# Editing a nanobody against an ester cyclase

The target is an ester cyclase from Actinomycetes, possibly just one domain of it.

Target sequence: MTGVHDDLQVFGATDDERRIVETLYRAIGGELDLLDEVLAPDWEDIPSVPGQPSGPEGLKPHIEDFHACFADARVVLHDVVAASGRVAVRGELTGTHRGEFLGVSPTGRPSSIRIHEFHQIENGRIVRSWHLEDLHGWVRLMRA

Starting nanobody, numbered sequentially along the chain: EVQLVESGGGLVQAGGSLRLSCVASGIPLFRYGKAWYRQPPGNERDWVATITVSSTYYADSVKGRFTVSRDNAKNTLYLQMNSLEPEDTATYYCWDPGRIIWGQGTLVTVSS

Predicted structure:
């Protein structure tokens, strides 16, 4: 297990919805080929950078960039809440800060970025995700 | 807030080259994407190119002719434009996902 199950609260999610979302976050933790199993080919990343391709191809480079900055990077999920094919998660991106990120030079410290994300699931695949990361909180913590 | 100042524009013959610069001040360039946009005379602003940490993306109309790059030590974003065509005539702007206030841009005029 990647640690996504520790202290996890799950409300309203089917076994399949939970498995799909947990698989996404394993992929973000480094198992990139799993993205092809759970994201639709035209998956929409909201927001995305200008020119980012839809689907897994658009997300894979961002995950690689994150792992270049954070050793042992992974996602820890705390809540999964679902209704009618919409799945919301509360969790955090954890890792050891080893590369310049958001203007902060490598500190070598353990770090965490809190995340709130929503996913729309259709036909067993995530077709759309809205993401928000507490980047300001991370910068403040790492500069303290 | 981020201030972005574009430069390097000018008049150039078709087939020529120019390199545009975008200098950031106040807040360092972040690792998330930086981009170039352009606004042809009388038209809307169009996306041109994006650079992230490890990836670059280009609009189809400029792919193979334009190259985006950056120098983090100088807080500078570049756009190398080769094989310029009259259709590339536009005011060019750089963009940052932080605080976005469009600047004056830098005018590129490509004559046939």
């Amino acid at each position: 297990m990647t640690g996504v199950h520790d202290d996890l609260q799950v409300f309203g999610a089917t076994d399949d919805e939970r498995r799909i979302v947990e698989t996404l976050y394993r992929a973000i933790g480094g198992e990139l080929d799993l993205l092809d199993e759970v994201l639709a080919p035209d998956w929409e990343d909201i927001p995305s950078v200008p020119g980012q391709p839809s689907g897994p191809e658009g997300l894979k480079p961002h995950i690689e960039d994150f792992h270049a900055c954070f050793a042992d990077a992974r996602v820890v999920l705390h809540d999964v809440v679902a209704a009618s094919g919409r799945v919301a998660v509360r969790g955090e991106l954890t890792g050891t800060h080893r590369g310049e990120f958001l203007g902060v030079s490598p500190t070598g410290r353990p770090s965490s970025i809190r995340i709130h994300e929503f996913h729309q699931i259709e036909n067993g695949r995530i077709v759309r995700s809205w993401h928000l990361e507490d980047l300001h909180g991370w910068v403040r913590l790492m500069r303290a | 807030e981020v201030q972005l100042v574009e430069s390097g524009g000018g008049l150039v013959q078709a087939g020529g080259s120019l390199r545009l610069s975008c200098v950031a001040s106040g807040i360092p360039l972040f690792r998330y994407g930086k981009a170039w946009y352009r606004q042809p005379p009388g038209n809307e602003r169009d996306w041109v190119a994006t650079i992230t940490v490890s990836s670059t993306y280009y609009a189809d109309s400029v792919k193979g002719r334009f190259t985006v790059s950056r120098d983090n030590a100088k807080n500078t974003l570049y756009l190398q434009m080769n094989s310029l065509e009259p259709e590339d005539t536009a005011t060019y702007y750089c963009w940052d996902p932080g605080r976005i206030i469009w600047g004056q841009g830098t005018l590129v005029t490509v004559s046939s």

Every structure and binding effect here is computed, and none is measured.

## Step 1: R31G

The binder's Arg31, in CDR1, has no lasting contact with the target. Should I prioritize R31G when choosing which binders to make?

Prediction: Yes, binding rises, and this design becomes the parent for the next edit. Gly31 only grazes the target's Leu102, but the nanobody repositions. Its Tyr32 now lies against the target's Val49 and His62 and hydrogen bonds to the histidine. Glycine's small size or flexibility may let the loop settle.

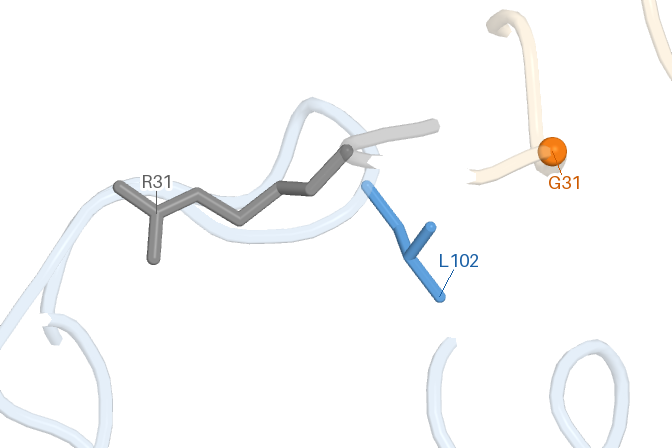
R31G near the target's Leu102, with the old binder overlaid on the new pose, the old side chain gray, the new one orange and target residues blue. The close-ups each come from a single predicted structure, whose polar contacts are dashed; the discussion ignores those that don't recur across predictions.

## Step 2: W95L

The binder's Trp95, in CDR3, rests on the target's Pro50. Should I expect W95L to boost binding?

Prediction: No, expect a steep decline. Leu95 makes no stable contact and the binder moves. Its Pro97 picks up Pro50, but Tyr32 loses the target's Val49 and His62. Leucine probably cannot replace the broad face that tryptophan offers a proline ring.

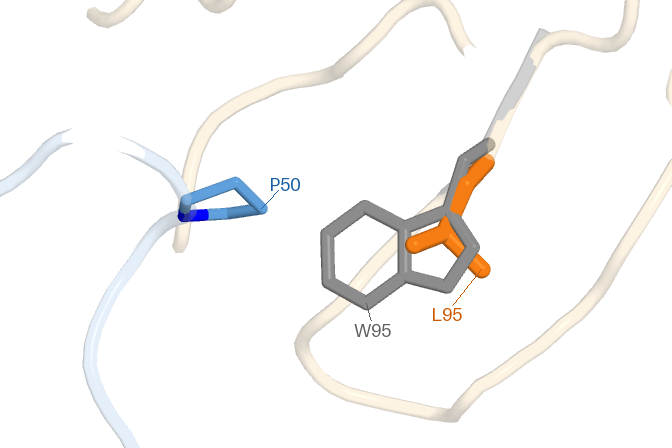
W95L and the target's Pro50.

## Step 3: Y32H

The parent's Tyr32 touches the target's Val49, His62 and Asp65, hydrogen bonding to the last two. How does Y32H look for binding?

Prediction: Poor, as binding deteriorates. His32 only brushes Val49. The shorter side chain apparently cannot reach the tyrosine's polar partners, and nothing makes up for them.

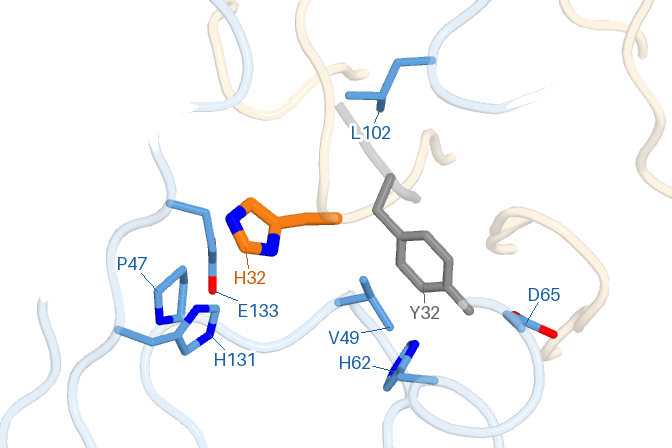
Y32H with target residues including Val49, His62 and Asp65.

## Step 4: Y32F, S54A and Y57R

The binder's Tyr32 has the same contacts as before. In CDR2, Ser54 hydrogen bonds to the target's Asp65 through backbone and side chain, while Tyr57 covers the target's Val49, Gly51, Gln52 and Pro53. Should I prioritize Y32F, S54A and Y57R together?

Prediction: No, binding falls sharply. Phe32 meets the target's Phe101 instead, Ala54 keeps only the backbone bond, and Arg57 retains only Pro53. The binder's Ala35 gains the target's Pro50, while Thr50 loses its packing there and on Val49. Lost hydroxyls and lost aromatic coverage could both matter, but their effects cannot be separated.

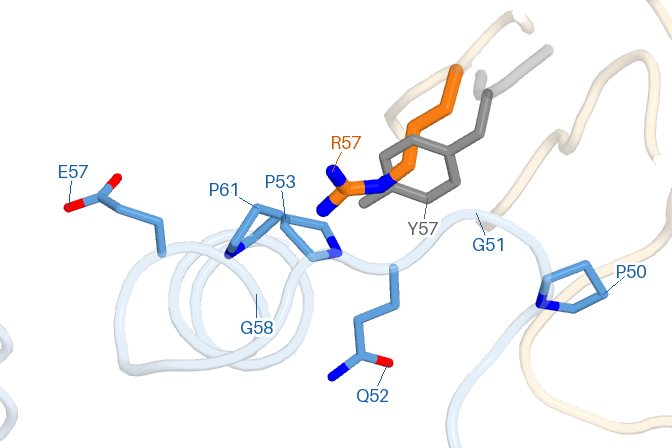
Y57R with target residues including Gly51, Gln52 and Pro53.

## Step 5: Y57Q

The parent's Tyr57 spans the target loop from Val49 to Pro53. Should I expect Y57Q to boost binding?

Prediction: No, a large drop is likely. Gln57 just skims the target's Gly51 and Pro53, and the nanobody shifts. Its Ala35 reaches the target's Pro50, but Tyr32 lets go of Val49 and His62. A flat ring seems to suit this loop better than a flexible polar chain.

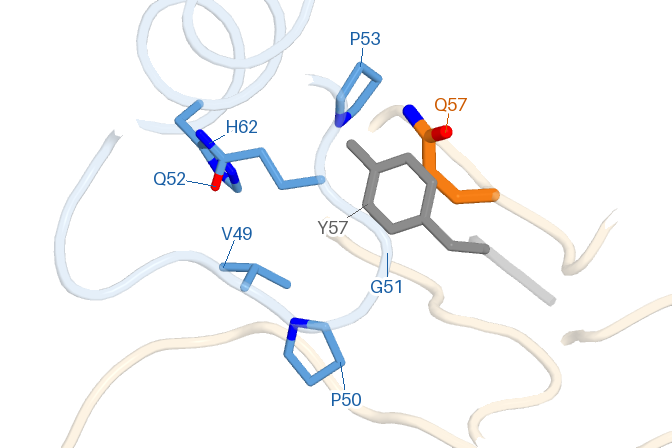
Y57Q beside the target's Val49 to Pro53 and His62.

## Step 6: T52F, V53R and Y57L

The binder's Thr52 touches the target's Val49 and hydrogen bonds to Asp65. Its Val53 leans on Asp65, and Tyr57 covers the Val49 to Pro53 loop. How do T52F, V53R and Y57L look for binding?

Prediction: Very poor, with binding much weaker. Phe52 contacts the target's Val49, Pro61, His62 and Asp65, and Arg53 hydrogen bonds to Asp65 and the Glu100 backbone. Yet Leu57 only grazes the loop, and the repositioned binder loses Tyr32's bond to His62, Ser54's backbone bond to Asp65 and Thr50's packing on Pro50. The new contacts apparently cannot offset this, though no single edit can be blamed.

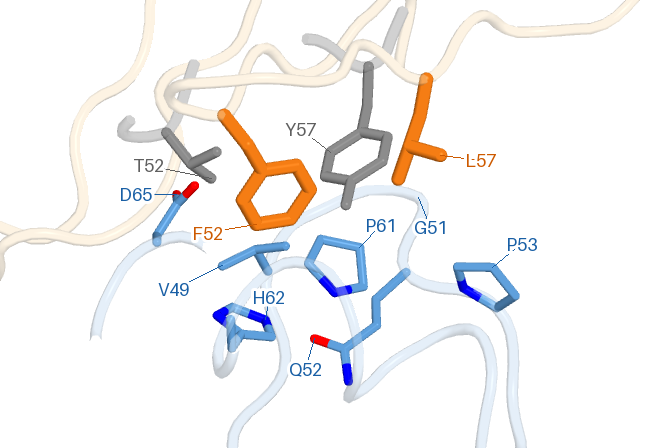
Y57L and T52F with target residues including Val49, Pro53, His62 and Asp65.

## Step 7: V53L

The parent's Val53 sits against the target's Asp65. Should I prioritize V53L?

Prediction: Yes, binding rises, and this becomes the parent. Leu53 still sits against Asp65, while the binder's Thr50 loses the target's Val49 and Thr52 loses its bond to Asp65. The contacts do not explain the gain, although leucine may simply fit the helix surface better.

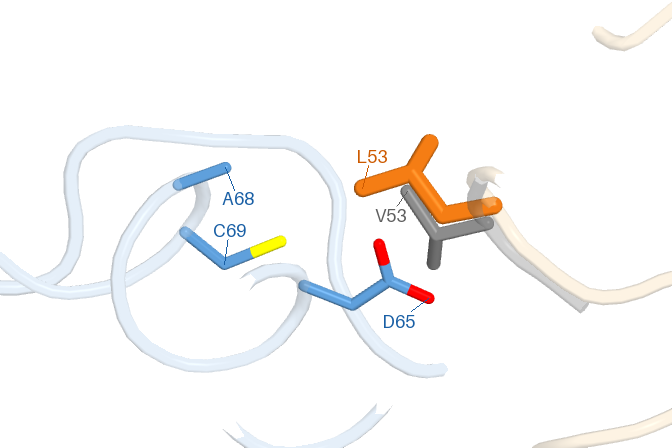
V53L with the target's Asp65, Ala68 and Cys69.

## Step 8: G31D

The binder's Gly31 lightly touches the target's Leu102. Should I expect G31D to boost binding?

Prediction: No, expect a decline. Asp31 brushes the target's Leu102 and Leu135, and the binder's Thr50 regains Val49. A charge beside leucines may be costly, as may giving up glycine's backbone freedom.

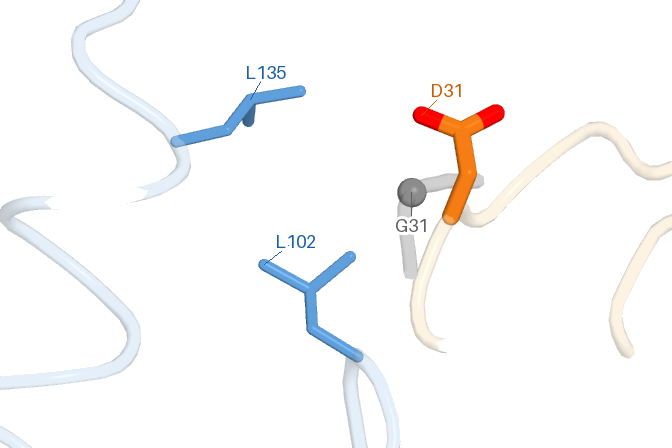
G31D with the target's Leu102 and Leu135.

## Step 9: L53H

The parent's Leu53 rests against the target's Asp65. How does L53H look for binding?

Prediction: Poor, since binding weakens. His53 keeps that contact, and the binder's Thr50 and Thr52 gain the target's Val49, so lost contacts are not the explanation. A polar ring may fit less well than leucine, and it forms no hydrogen bond to the aspartate.

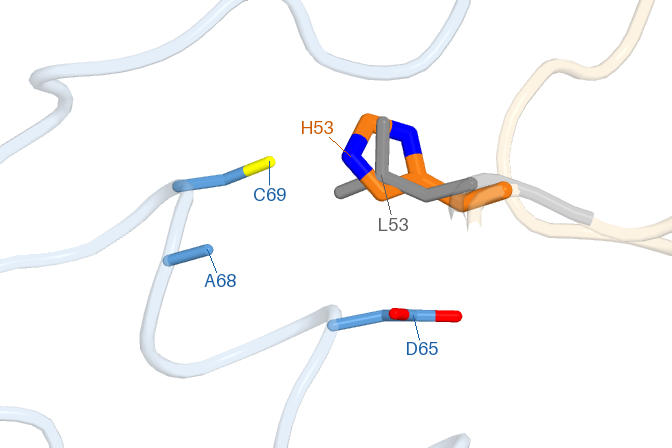
L53H with the target's Asp65, Ala68 and Cys69.

## Step 10: G31V, L53K and W95L

The binder's Gly31 grazes the target's Leu102, Leu53 meets Asp65, and Trp95 rests on Pro50. Should I prioritize G31V, L53K and W95L together?

Prediction: No, binding falls. Val31 reaches the target's Phe101 and Leu135, the binder's Thr52 gains Val49, and Lys53 lies against Asp65 without a salt bridge. Leu95 again has no stable partner. Step 2 makes W95L a suspect, but the other edits may contribute.

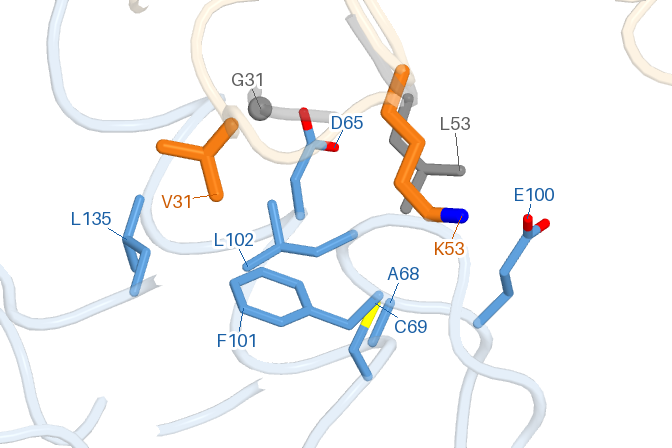
L53K and G31V with target residues including Asp65, Phe101 and Leu135.

## Step 11: Y57L

In this parent, Tyr57 covers the target's Val49, Gly51, Gln52, Pro53 and His62. Should I expect Y57L alone to boost binding?

Prediction: No, a decline is likely. Leu57 holds only Gly51. The binder's Ala35 and Tyr37 gain the target's Pro50, and Thr50 gains Val49, without making up the loss. Since glutamine also fell short, tyrosine's breadth probably matters more than hydrophobicity alone.

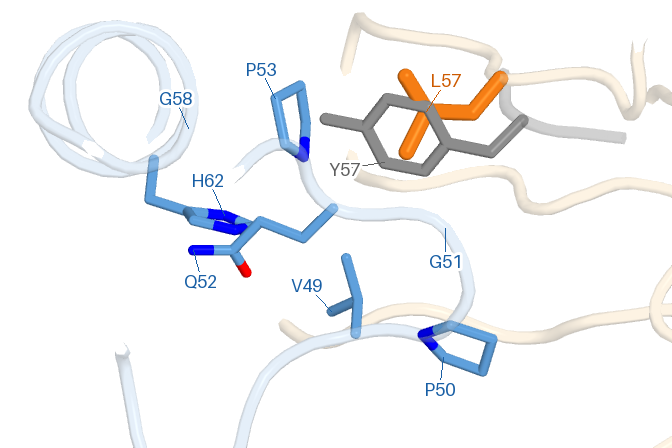
Y57L with target residues including Val49, Gly51, Pro53 and His62.

## Step 12: G31I

The parent's Gly31 makes only glancing contact with the target's Leu102. How does G31I look for binding?

Prediction: Poor, as binding deteriorates. Ile31 nestles against the target's Phe101, and the binder's Tyr32 gains His131. Added contacts do not account for a decline, so the cost may lie in constraining the loop.

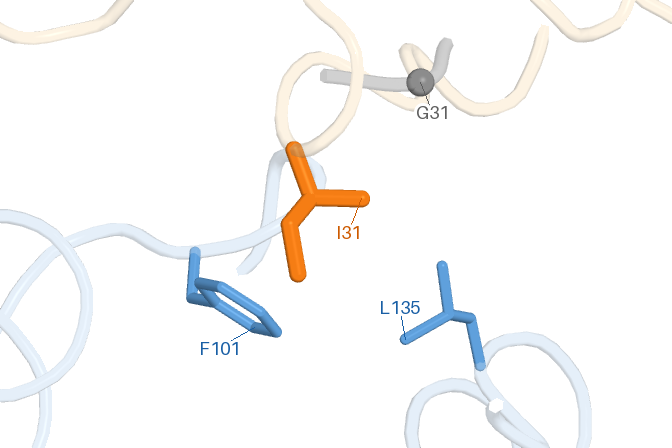
G31I with the target's Phe101 and Leu135, the old binder overlaid on the new pose.

## Step 13: G31V

The binder's Gly31 still just skims the target's Leu102. Should I prioritize G31V on its own?

Prediction: No, binding falls. Val31 contacts the target's Phe101 and Leu102, and the binder's Thr50 gains Val49. Arginine, aspartate, isoleucine and valine all trail glycine here, suggesting that room or flexibility counts for more than side chain contact.

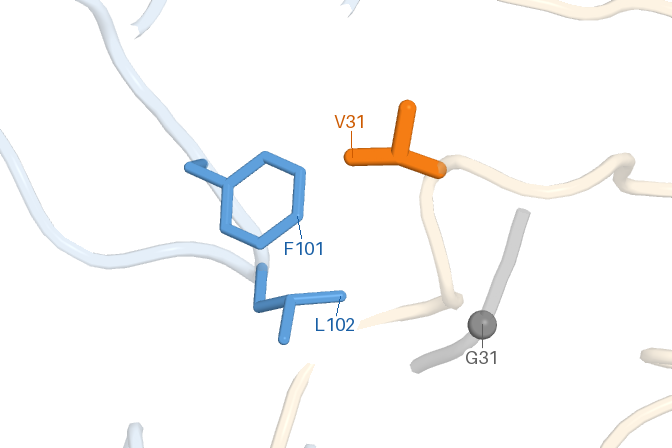
G31V with the target's Phe101 and Leu102, the old binder overlaid on the new pose.

## Step 14: F30A, Y32V and G33Y

The binder's Phe30 grazes the target's Leu102, and Gly33 brushes Val49 and Pro50. Between them, Tyr32 touches Val49 and hydrogen bonds to His62 and Asp65. Should I expect F30A, Y32V and G33Y to boost binding?

Prediction: Yes, a boost is likely, and this design becomes the parent. Ala30 settles onto the target's Leu102, Val32 onto Phe101, and Tyr33 onto Val49 and Pro50. The binder's Thr52 recovers its bond to Asp65, while Trp95 loses Pro50. Better hydrophobic packing across CDR1 may outweigh Tyr32's lost bonds, but the credit belongs to the whole set.

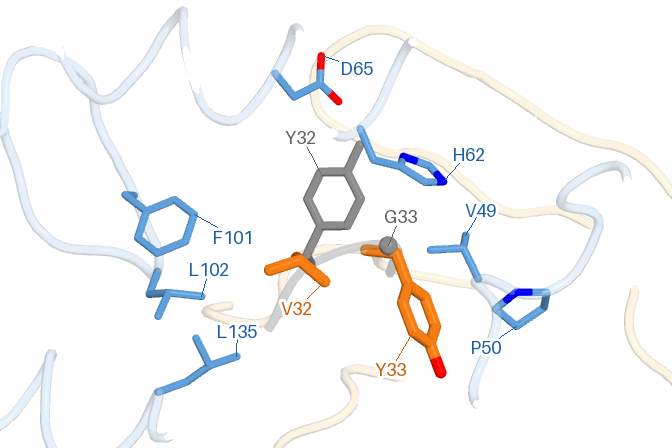
Y32V and G33Y with target residues including Val49, Pro50 and Phe101.

## Step 15: P28S, P97F and I100D

The binder's Pro28, in CDR1, and Pro97 and Ile100, in CDR3, have no lasting target contacts. How do P28S, P97F and I100D look for binding?

Prediction: Poor, with binding reduced. Ser28 grazes the target's Glu100, while Phe97 and Asp100 find no partners. The binder's Tyr33 and Tyr57 gain hydrogen bonds to the target's Asp65 and His62, respectively, but Ala30 loses Leu102, Val32 loses Phe101, and Tyr33 loses Pro50. The binder's Arg99 also approaches the target's similarly charged Arg143. Together, the edits may reshape the loops unfavorably.

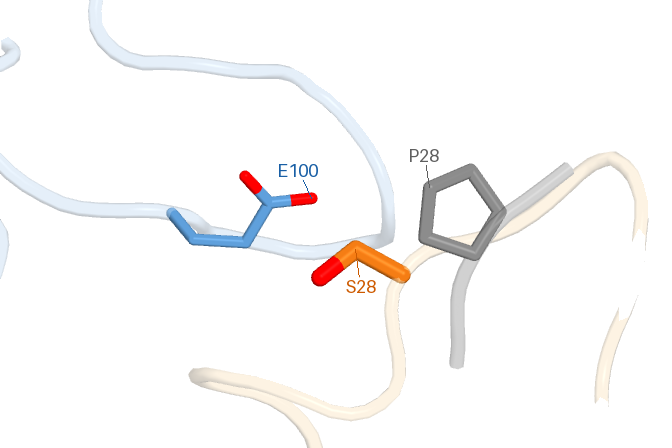
P28S with the target's Glu100, the old binder overlaid on the new pose.

## Step 16: Y33N, L53I and S54P

The parent's Tyr33 lies over the target's Val49 and Pro50. Its Leu53 touches the target's Asp65, to which Ser54 hydrogen bonds. Should I prioritize Y33N, L53I and S54P together?

Prediction: No, binding falls steeply. Asn33 has no stable contact, Ile53 meets the target's Asp65 and Phe101, and Pro54 touches Asp65 but has neither a backbone NH nor a hydroxyl to bond with. The binder's Thr52 gains Val49, while Ala30 and Val32 lose their partners. Lost packing and lost bonds probably both contribute, though no edit is isolated.

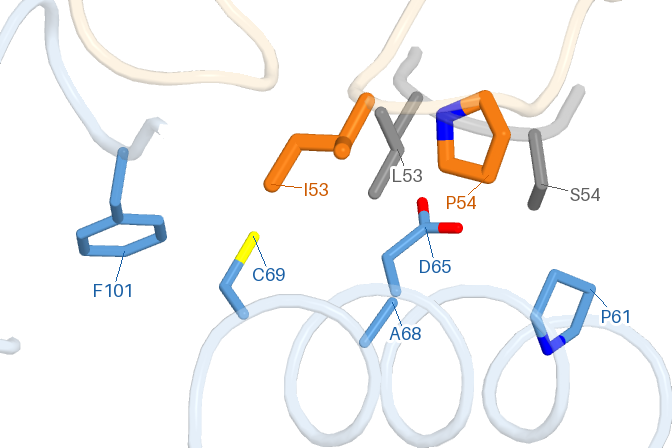
L53I and S54P with target residues including Asp65 and Phe101.

## What this target wants from a binder

The best design comes from step 14 and carries F30A, R31G, Y32V, G33Y and V53L. It is predicted to bind far better than the start, with a confidently modelled interface.

Final sequence: EVQLVESGGGLVQAGGSLRLSCVASGIPLAGVYKAWYRQPPGNERDWVATITLSSTYYADSVKGRFTVSRDNAKNTLYLQMNSLEPEDTATYYCWDPGRIIWGQGTLVTVSS

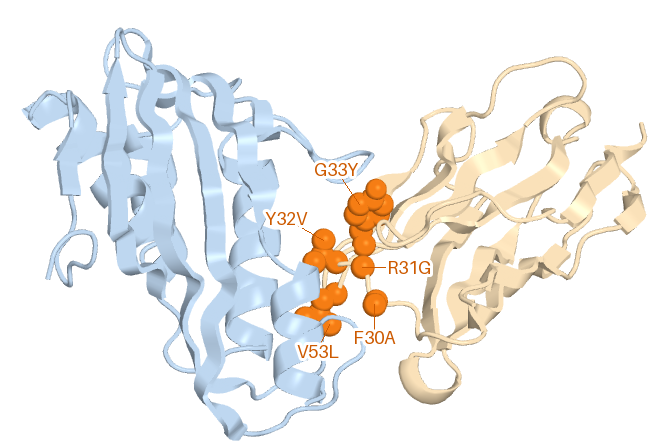
The final complex, with the target pale blue, the binder pale orange and side chains that differ from the start as orange spheres.

The predictions favor broad aromatic cover over the target's Val49 to Pro53 loop. The binder's Tyr57 and Tyr33 supply it, supported by framework Trp47 and by Thr50, which hydrogen bonds to the backbone of the target's Pro50. Every design that replaced Tyr57 is predicted to bind less well.

At the target's Asp65, the favored arrangement is small hydrogen bond donors, the binder's Thr52 and Ser54, flanking Leu53, which outperforms valine and histidine. At the target's Phe101 and Leu102, it is compact nonpolar residues, the binder's Val32 and Ala30, with glycine between them. Val32 is supported only in combination with Ala30 and Tyr33.

The predictions discourage adding a side chain at binder position 31, trading Tyr57 for a nonaromatic residue, and removing the donors to Asp65. They also argue for keeping Trp95, although it was only edited while it still touched the target's Pro50. Extra contacts alone do not reliably improve predicted binding.